Nanobody design against an 8-oxo-dGTP diphosphatase

The target is an 8-oxo-dGTP diphosphatase from Hyphomicrobiales, a type of enzyme that hydrolyzes oxidized guanine nucleotides.

Target sequence: MANIVNATFLGPKGILLARRSQHKKAYPGLWSFPGGHVEENETLEEALVRETEEELNTRPQSFEFLMQISDPVSQAVTYHIYIVSRWDREPEIANNEHTELKWLSVDEAKNLRDLALMEYLAVFEQLELFQQKRETALLSEKH

The site spans a helical stretch holding D107, K110 and N111, the loop residue R113, and a helical face running from M118 to Q126. Beside these lie a strand, M67 to S70, and a loop carrying P72 and V73.

Starting nanobody: QVQLQESGGGLVQPGGSLRLSCAASGTILSLSLMGWYRQAPGKERELVASILRDGRTYYAESVEGRFTISRDNVKNTLYLQMNSLKPEDTAMYYCRDFLSQSWGQGTQVTVSS

Folding the sequences together gives this model.
């Protein structure tokens, strides 16, 4: 059983997607979220911080679990999706795992044709709901 | 609990057509993100088509222009219309609810001369 963490950076520019390098064994050249395998004796959150530092040269400062996805091809692989809402520096490509970063609105992300997993469409919809609930809660507090 | 039941598979000649159905319970298809996958013997399962809550559709390159995904909200049923079928479309076809990550049992499609 393999556990993978994925970071969904969510900010004013939308959500951050990363294009996988062509040398990747799984889903080469397709759009995904930054992340990677959880190592032995590592928590999911420790892996999230480590992977985002290695891949994006940024440290998550505020994050929370959103949902998990089982890989449709390999049922022994589980993706643990976290929302990252604060970080210490602008994400940039910091290793050879990815070739491109792109900030997209949720609607723009839903229009991508070359997603690594179609299950990301469910993540995009949950991120929309998360933003909607947060916006509604902030309005209620102001009134 | 989400339950999905596929039907409509069968044996067909190249160039023929089939319509697959996926009856759903425990979810409302008009509010769901749904898709079709297929798996041929000895191959990995692959996405064929999906449909978003807002009606946008996605297709694998190998089936685009030949297959059409749709849903009937009254019958709570997802469909896959498959036209211009080819031998390489031979596979077990599965319905999937992406949010619950539920799978159906599958329906076999065989395209043979």
């Amino acid at each position: 059983m393999a556990n993978i963490v994925n970071a969904t950076f969510l900010g004013p520019k939308g959500i951050l997607l990363a294009r996988r390098s062509q040398h990747k064994k799984a889903y080469p050249g397709l759009w995904s979220f930054p992340g990677g395998h959880v190592e032995e004796n590592e928590t999911l959150e420790e892996a999230l911080v480590r992977e985002t530092e290695e891949e994006l040269n940024t440290r998550p400062q505020s994050f929370e679990f959103l949902m998990q996805i089982s890989d449709p091809v390999s049922q022994a692989v589980t993706y643990h999706i976290y929302i990252v809402s604060r970080w210490d520096r602008e994400p940039e490509i910091a290793n050879n795992e990815h070739t491109e970063l792109k900030w997209l609105s949720v609607d723009e992300a839903k229009n991508l044709r070359d997603l690594a997993l179609m299950e990301y469409l469910a993540v995009f919809e949950q991120l929309e709901l998360f933003q909607q609930k947060r916006e509604t809660a902030l309005l209620s507090e102001k009134h | 609990q989400v339950q999905l039941q596929e039907s409509g598979g069968g044996l067909v000649q190249p160039g023929g057509s089939l319509r697959l159905s996926c009856a759903a319970s425990g979810t409302i298809l008009s509010l769901s993100l749904m898709g079709w996958y297929r798996q041929a013997p000895g191959k990995e399962r692959e996405l064929v088509a999906s449909i978003l809550r807002d009606g946008r559709t996605y297709y694998a390159e190998s089936v685009e222009g030949r297959f059409t995904i749709s849903r009937d909200n009254v019958k709570n049923t997802l469909y896959l219309q498959m036209n211009s079928l080819k031998p390489e479309d031979t596979a077990m076809y599965y319905c999937r609810d992406f949010l619950s990550q539920s799978w159906g049992q599958g329906t076999q499609v065989t395209v043979s001369s």

Both chains are numbered sequentially, so nanobody positions follow no antibody scheme. All mutations are in the nanobody. Every structure and outcome here is a computational prediction, and none has been confirmed by experiment.

Mutant 1. R53I/Y59V ranks far worse than the starting design. In CDR2, R53 forms a salt bridge with target E125, while Y59 only grazes target R113. Isoleucine offers the glutamate neither charge nor a hydrogen bond, which may matter, but the mutant has no reliable modelled pose to check this against.

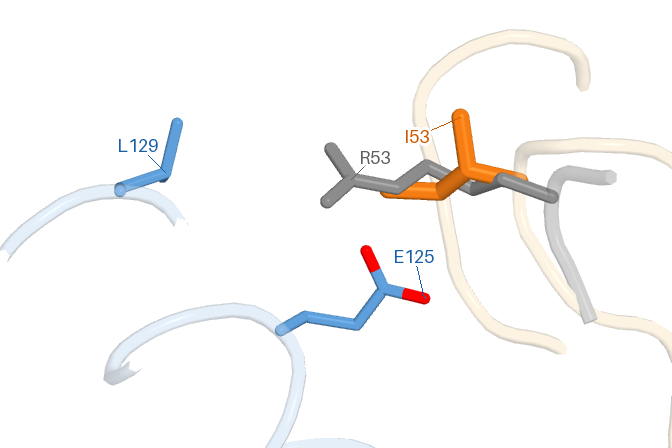
R53I beside target E125 and L129, with the old side chain in gray, the new one in orange and target residues in blue. The close-ups each come from a single predicted structure, whose polar contacts are dashed; the discussion ignores those that don't recur across predictions.

Mutant 2. R53F/Y59W also underperforms the start by a wide margin in silico, and its placement on the target is uncertain. Phenylalanine again leaves target E125 without a polar side chain at this position, while tryptophan adds bulk at the interface's edge. Either could be responsible.

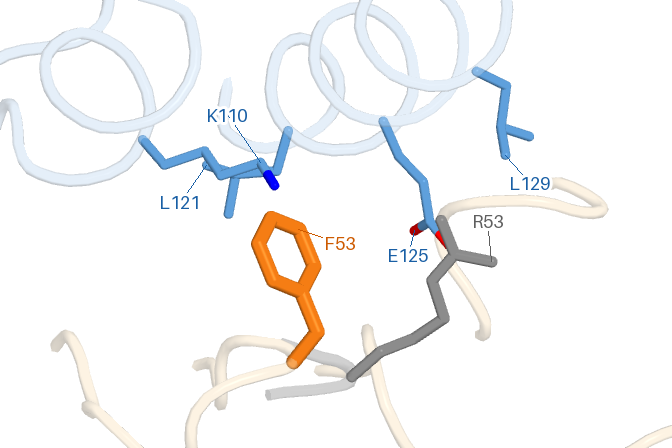
R53F with target K110, L121, E125 and L129.

Mutant 3. With L52F/F98W, the ranking falls far below the start. L52 in CDR2 rests against target K110 and L121, and F98 in CDR3 against target E119. Both side chains grow, so crowding is plausible, though no dependable complex emerges to show it.

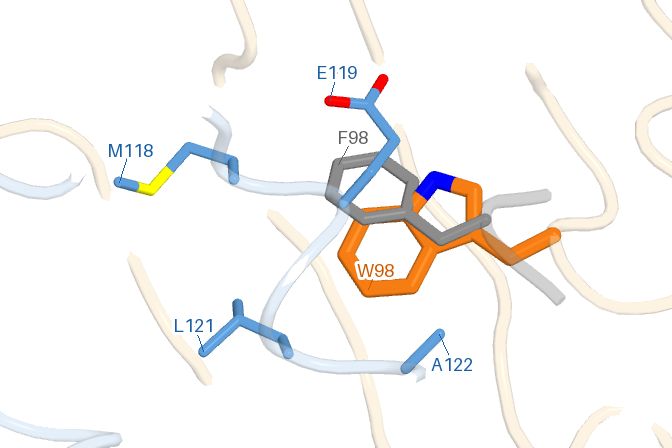
F98W with target M118, E119, L121 and A122.

Mutant 4. R56N/Q101F ranks much worse than the start and yields no trustworthy pose. R56 in CDR2 pairs with target D107 and hydrogen-bonds to N111, while Q101 in CDR3 hydrogen-bonds to the backbone of target Q68 and S70. Asparagine is short and neutral, and a phenyl ring cannot make these bonds, so polar anchors are probably lost on both sides of the site.

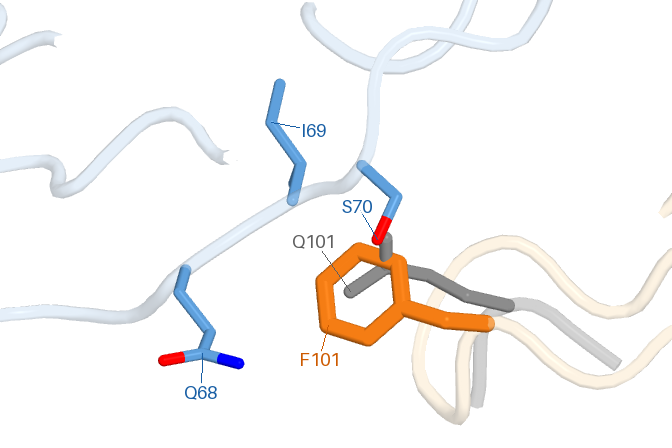
Q101F with target Q68, I69 and S70.

Mutant 5. Y58H/F98M strongly outperforms the start in silico and becomes the best design so far. Like the tyrosine, H58 in CDR2 hydrogen-bonds to the backbone of target K110 and lies against M118 and L121, but its packing shifts from K110 to N111. M98 keeps the contact with target E119. Nearby, nanobody R53 gains a salt bridge with target E128 and touches L129, although it also nears the positive K110. A smaller ring and a flexible methionine may let the loops settle more closely, but their contributions cannot be separated.

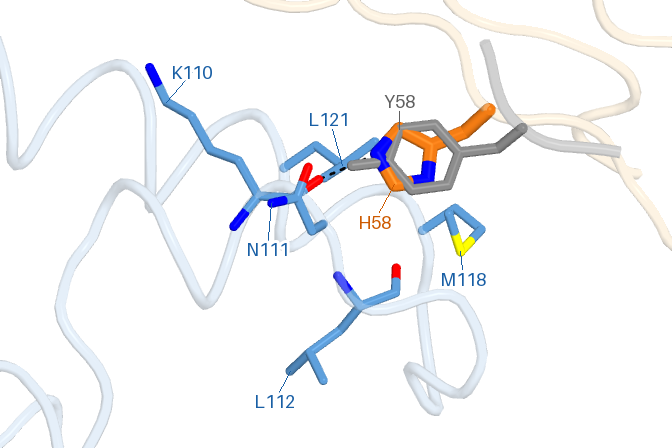
Y58H with target K110, N111, L112, M118 and L121.

Mutant 6. H58Y/L99N ranks far worse than mutant 5, with no well-defined pose. It restores the original tyrosine and makes polar a CDR3 leucine that now touches target A122. Since Y58 is compatible with a modelled complex in the starting design, losing the leucine's nonpolar contact may contribute.

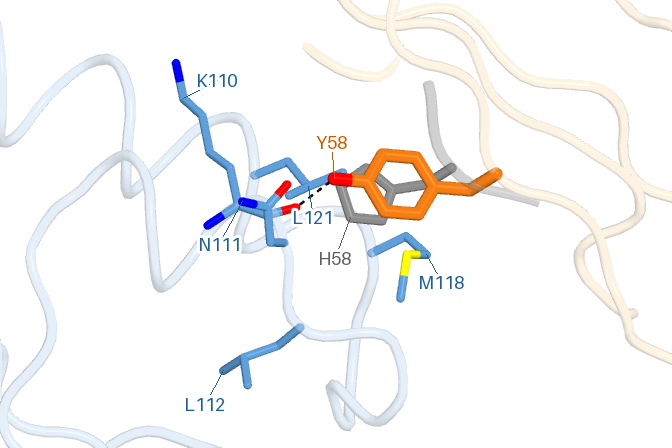
H58Y with target K110, N111, L112, M118 and L121.

Mutant 7. R56S/H58L underperforms mutant 5 severely in silico. Serine cannot reproduce the salt bridge from R56 to target D107, and the leucine side chain cannot hydrogen-bond to the K110 backbone. CDR2 presumably loses its hold on this helix, although the mutant cannot be placed with confidence.

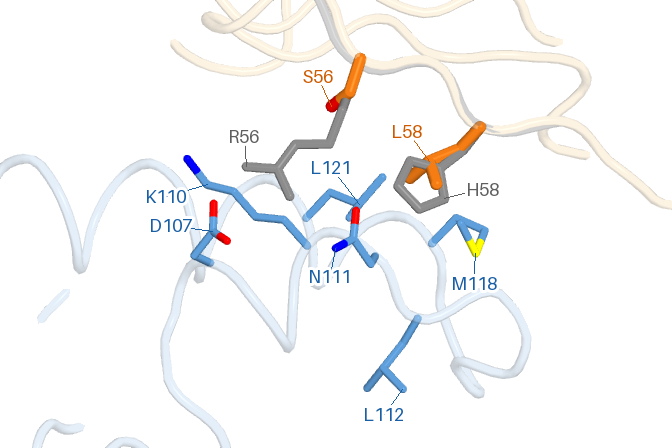
H58L and R56S, laid onto the earlier design's pose, with target D107, K110, N111, L112, M118 and L121.

Mutant 8. L52F/R56G ranks worse than mutant 5. F52 keeps the leucine's contacts with target K110 and E125 and adds L121. G56, however, has no stable contact in place of the arginine's bonds to D107 and N111, and nanobody H58 loses its backbone hydrogen bond. The added packing apparently fails to repay these losses. A complex is still modelled, so neither F52 nor the removal of R56 necessarily abolishes the pose.

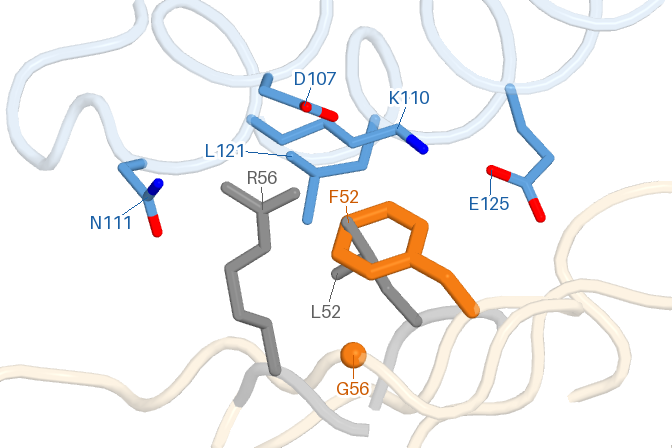
L52F and R56G with target D107, K110, N111, L121 and E125.

Mutant 9. L52D/H58R ranks about level with mutant 5, which remains the best design so far. D52 forms a salt bridge with target K110 but sits near the negative E125. R58 hydrogen-bonds to the backbone of target K110 and L112 while still covering M118 and L121. Gains and repulsion may cancel, as position 52 lies between opposite charges. Position 58 evidently accommodates another hydrogen-bond donor, at least in this pairing.

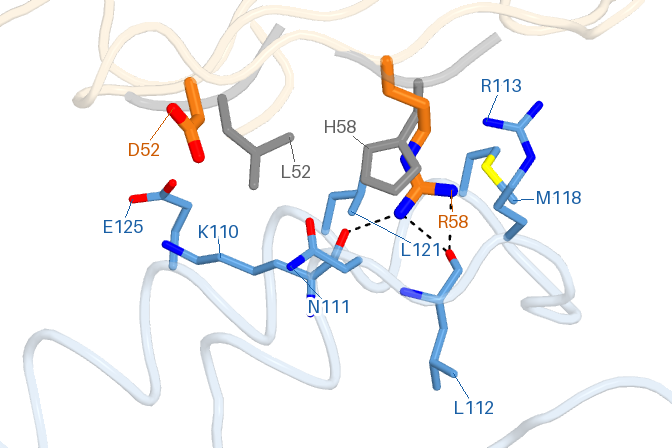
H58R and L52D with target K110, N111, L112, R113, M118, L121 and E125.

Mutant 10. For R53Q/H58F, the ranking is far worse than for mutant 5, and the pose is unresolved. Glutamine gives up the salt bridges from R53 to target E125 and E128. Phenylalanine keeps a ring at position 58 but lacks the donor that tyrosine, histidine and arginine can offer the target backbone, which is one possible cause.

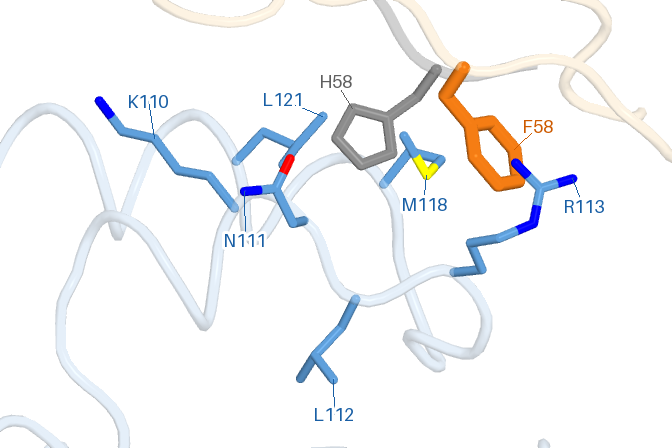
H58F with target K110, N111, L112, R113, M118 and L121.

Mutant 11. L33M/Q101E falls well short of mutant 5 in silico. M33 in CDR1 keeps the contacts with target L121 and A122 and extends to E125. E101 loses the glutamine's hydrogen bonds to the backbone of target Q68 and S70, and the nanobody's framework residues Y37 and W103 come away from target P72. A charged glutamate cannot donate to backbone carbonyls, so the strand side of the interface seems the likelier source of the drop.

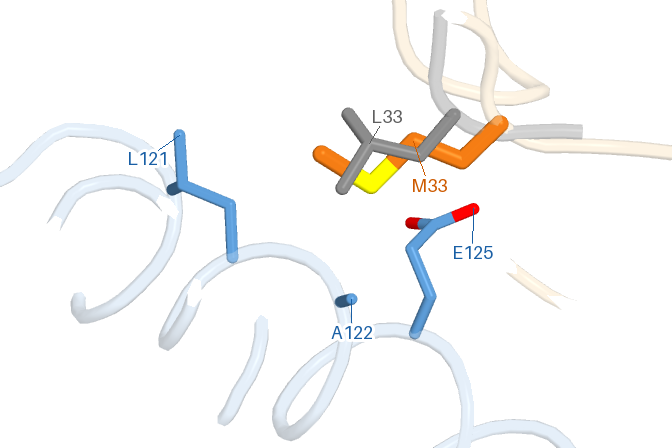
L33M with target L121, A122 and E125.

Mutant 12. R53Y/H58I ranks far below mutant 5 and gives no credible complex. Tyrosine puts a bulky neutral ring where arginine meets target E125 and E128, and isoleucine removes the donor facing the K110 backbone. The result resembles those of the other mutants with a nonpolar residue at 58, though each carries a second mutation.

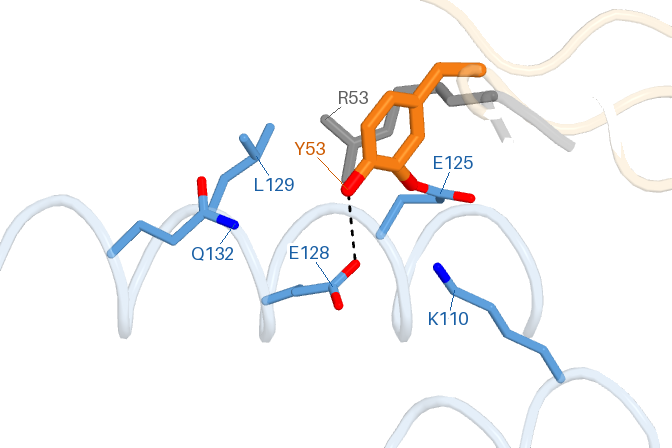
R53Y with target K110, E125, E128, L129 and Q132.

Mutant 13. R53Y/R96S likewise underperforms mutant 5 heavily in silico, without a settled pose. Here H58 is intact, and R96 in CDR3 only brushes target S70, P72 and E119 beforehand. That casts suspicion on Y53, although removing a positive charge near E119 could also hurt.

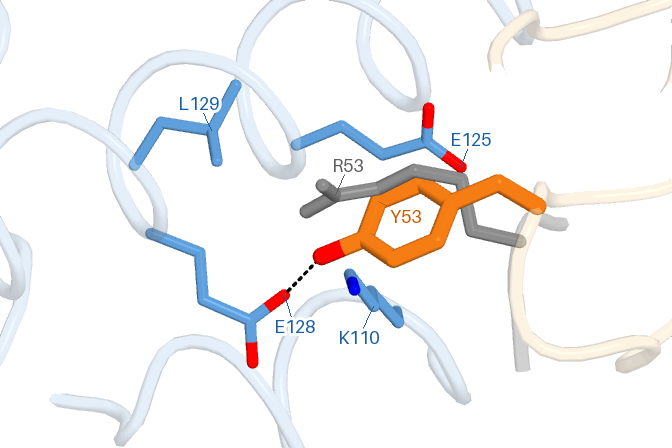
R53Y with target K110, E125, E128 and L129.

Mutant 14. L33V/R53S outperforms mutant 5 in silico, and both mutations are carried forward into the best design so far. V33 touches target L121 and A122 and adds E125. S53 gives up the salt bridges but hydrogen-bonds to E125 through both side chain and backbone, and no longer puts a positive charge near target K110. Elsewhere, nanobody L52 regains target L121, and R96 engages E119 and the S70 backbone. Position 53 therefore need not be charged. Smaller side chains may seat the nanobody better against the helix, though neither mutation is tested alone.

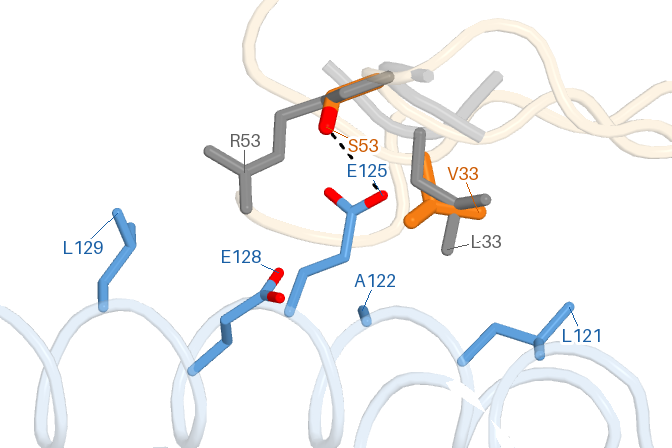
R53S and L33V with target L121, A122, E125, E128 and L129.

Mutant 15. R96L/Q101L ranks much worse than mutant 14. L96 makes no lasting contact, forfeiting the salt bridge with target E119 and the hydrogen bond to the S70 backbone. L101 lies against target Q68 and I69 but also loses a bond to S70. Nonpolar contact appears to be a poor substitute for polar pairing along this strand.

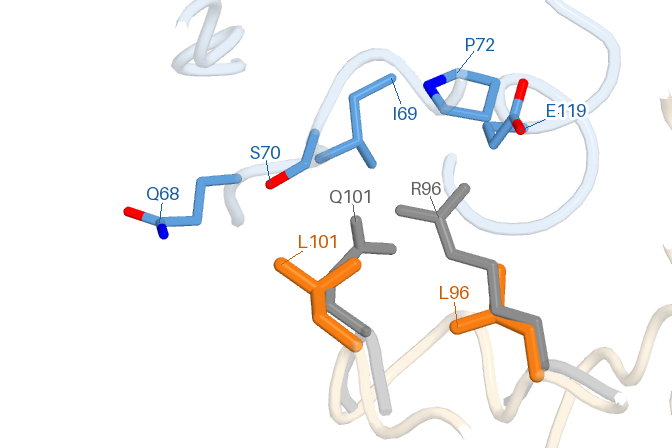
Q101L and R96L with target Q68, I69, S70, P72 and E119.

Mutant 16. L52G/R56Q lands far below mutant 14 in the ranking, with no convincing pose. Glycine removes the side chain lying across target K110, L121 and E125, and glutamine cannot form a salt bridge with D107. Losing packing and charge pairing together probably leaves CDR2 poorly anchored.

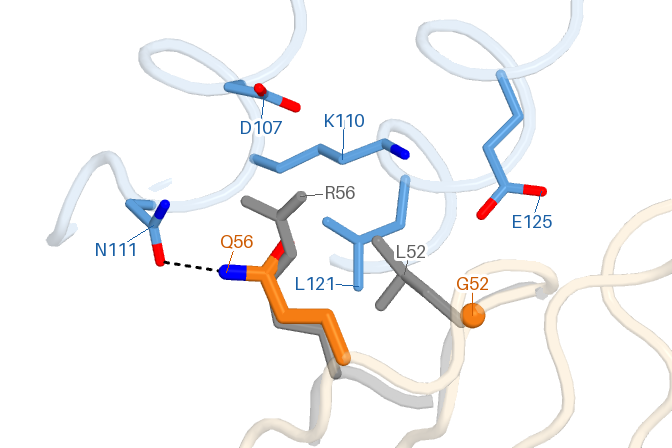
R56Q and L52G with target D107, K110, N111, L121 and E125.

The best design overall is mutant 14, carrying L33V/R53S/Y58H/F98M. It ranks far better than the start, and its interface is predicted with confidence.

Final nanobody: QVQLQESGGGLVQPGGSLRLSCAASGTILSLSVMGWYRQAPGKERELVASILSDGRTHYAESVEGRFTISRDNVKNTLYLQMNSLKPEDTAMYYCRDMLSQSWGQGTQVTVSS

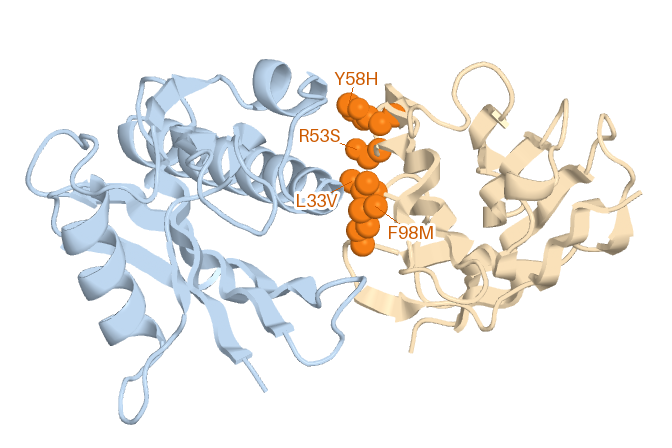
The final complex, with the target in pale blue, the nanobody in pale orange and side chains that differ from the start as orange spheres.

The predictions favor moderate nonpolar side chains on the target's M118 to Q126 helix: V33 and L52 around L121, M98 against E119, and L99 against Q126. Framework residues extend the interface, with Y37 and W103 on target P72, L47 on M118, and E64 paired with R113.

Around this packing, they favor specific polar partners: R56 for target D107 and N111, a donor such as H58 for the K110 backbone, a small S53 for E125, R96 for E119, and Q101 for the S70 backbone. They disfavor aromatic or branched nonpolar residues at 53, nonpolar residues at 58, replacing either arginine, and acidic or nonpolar residues at 101. Because every mutant changes a pair of positions, each preference remains an inference.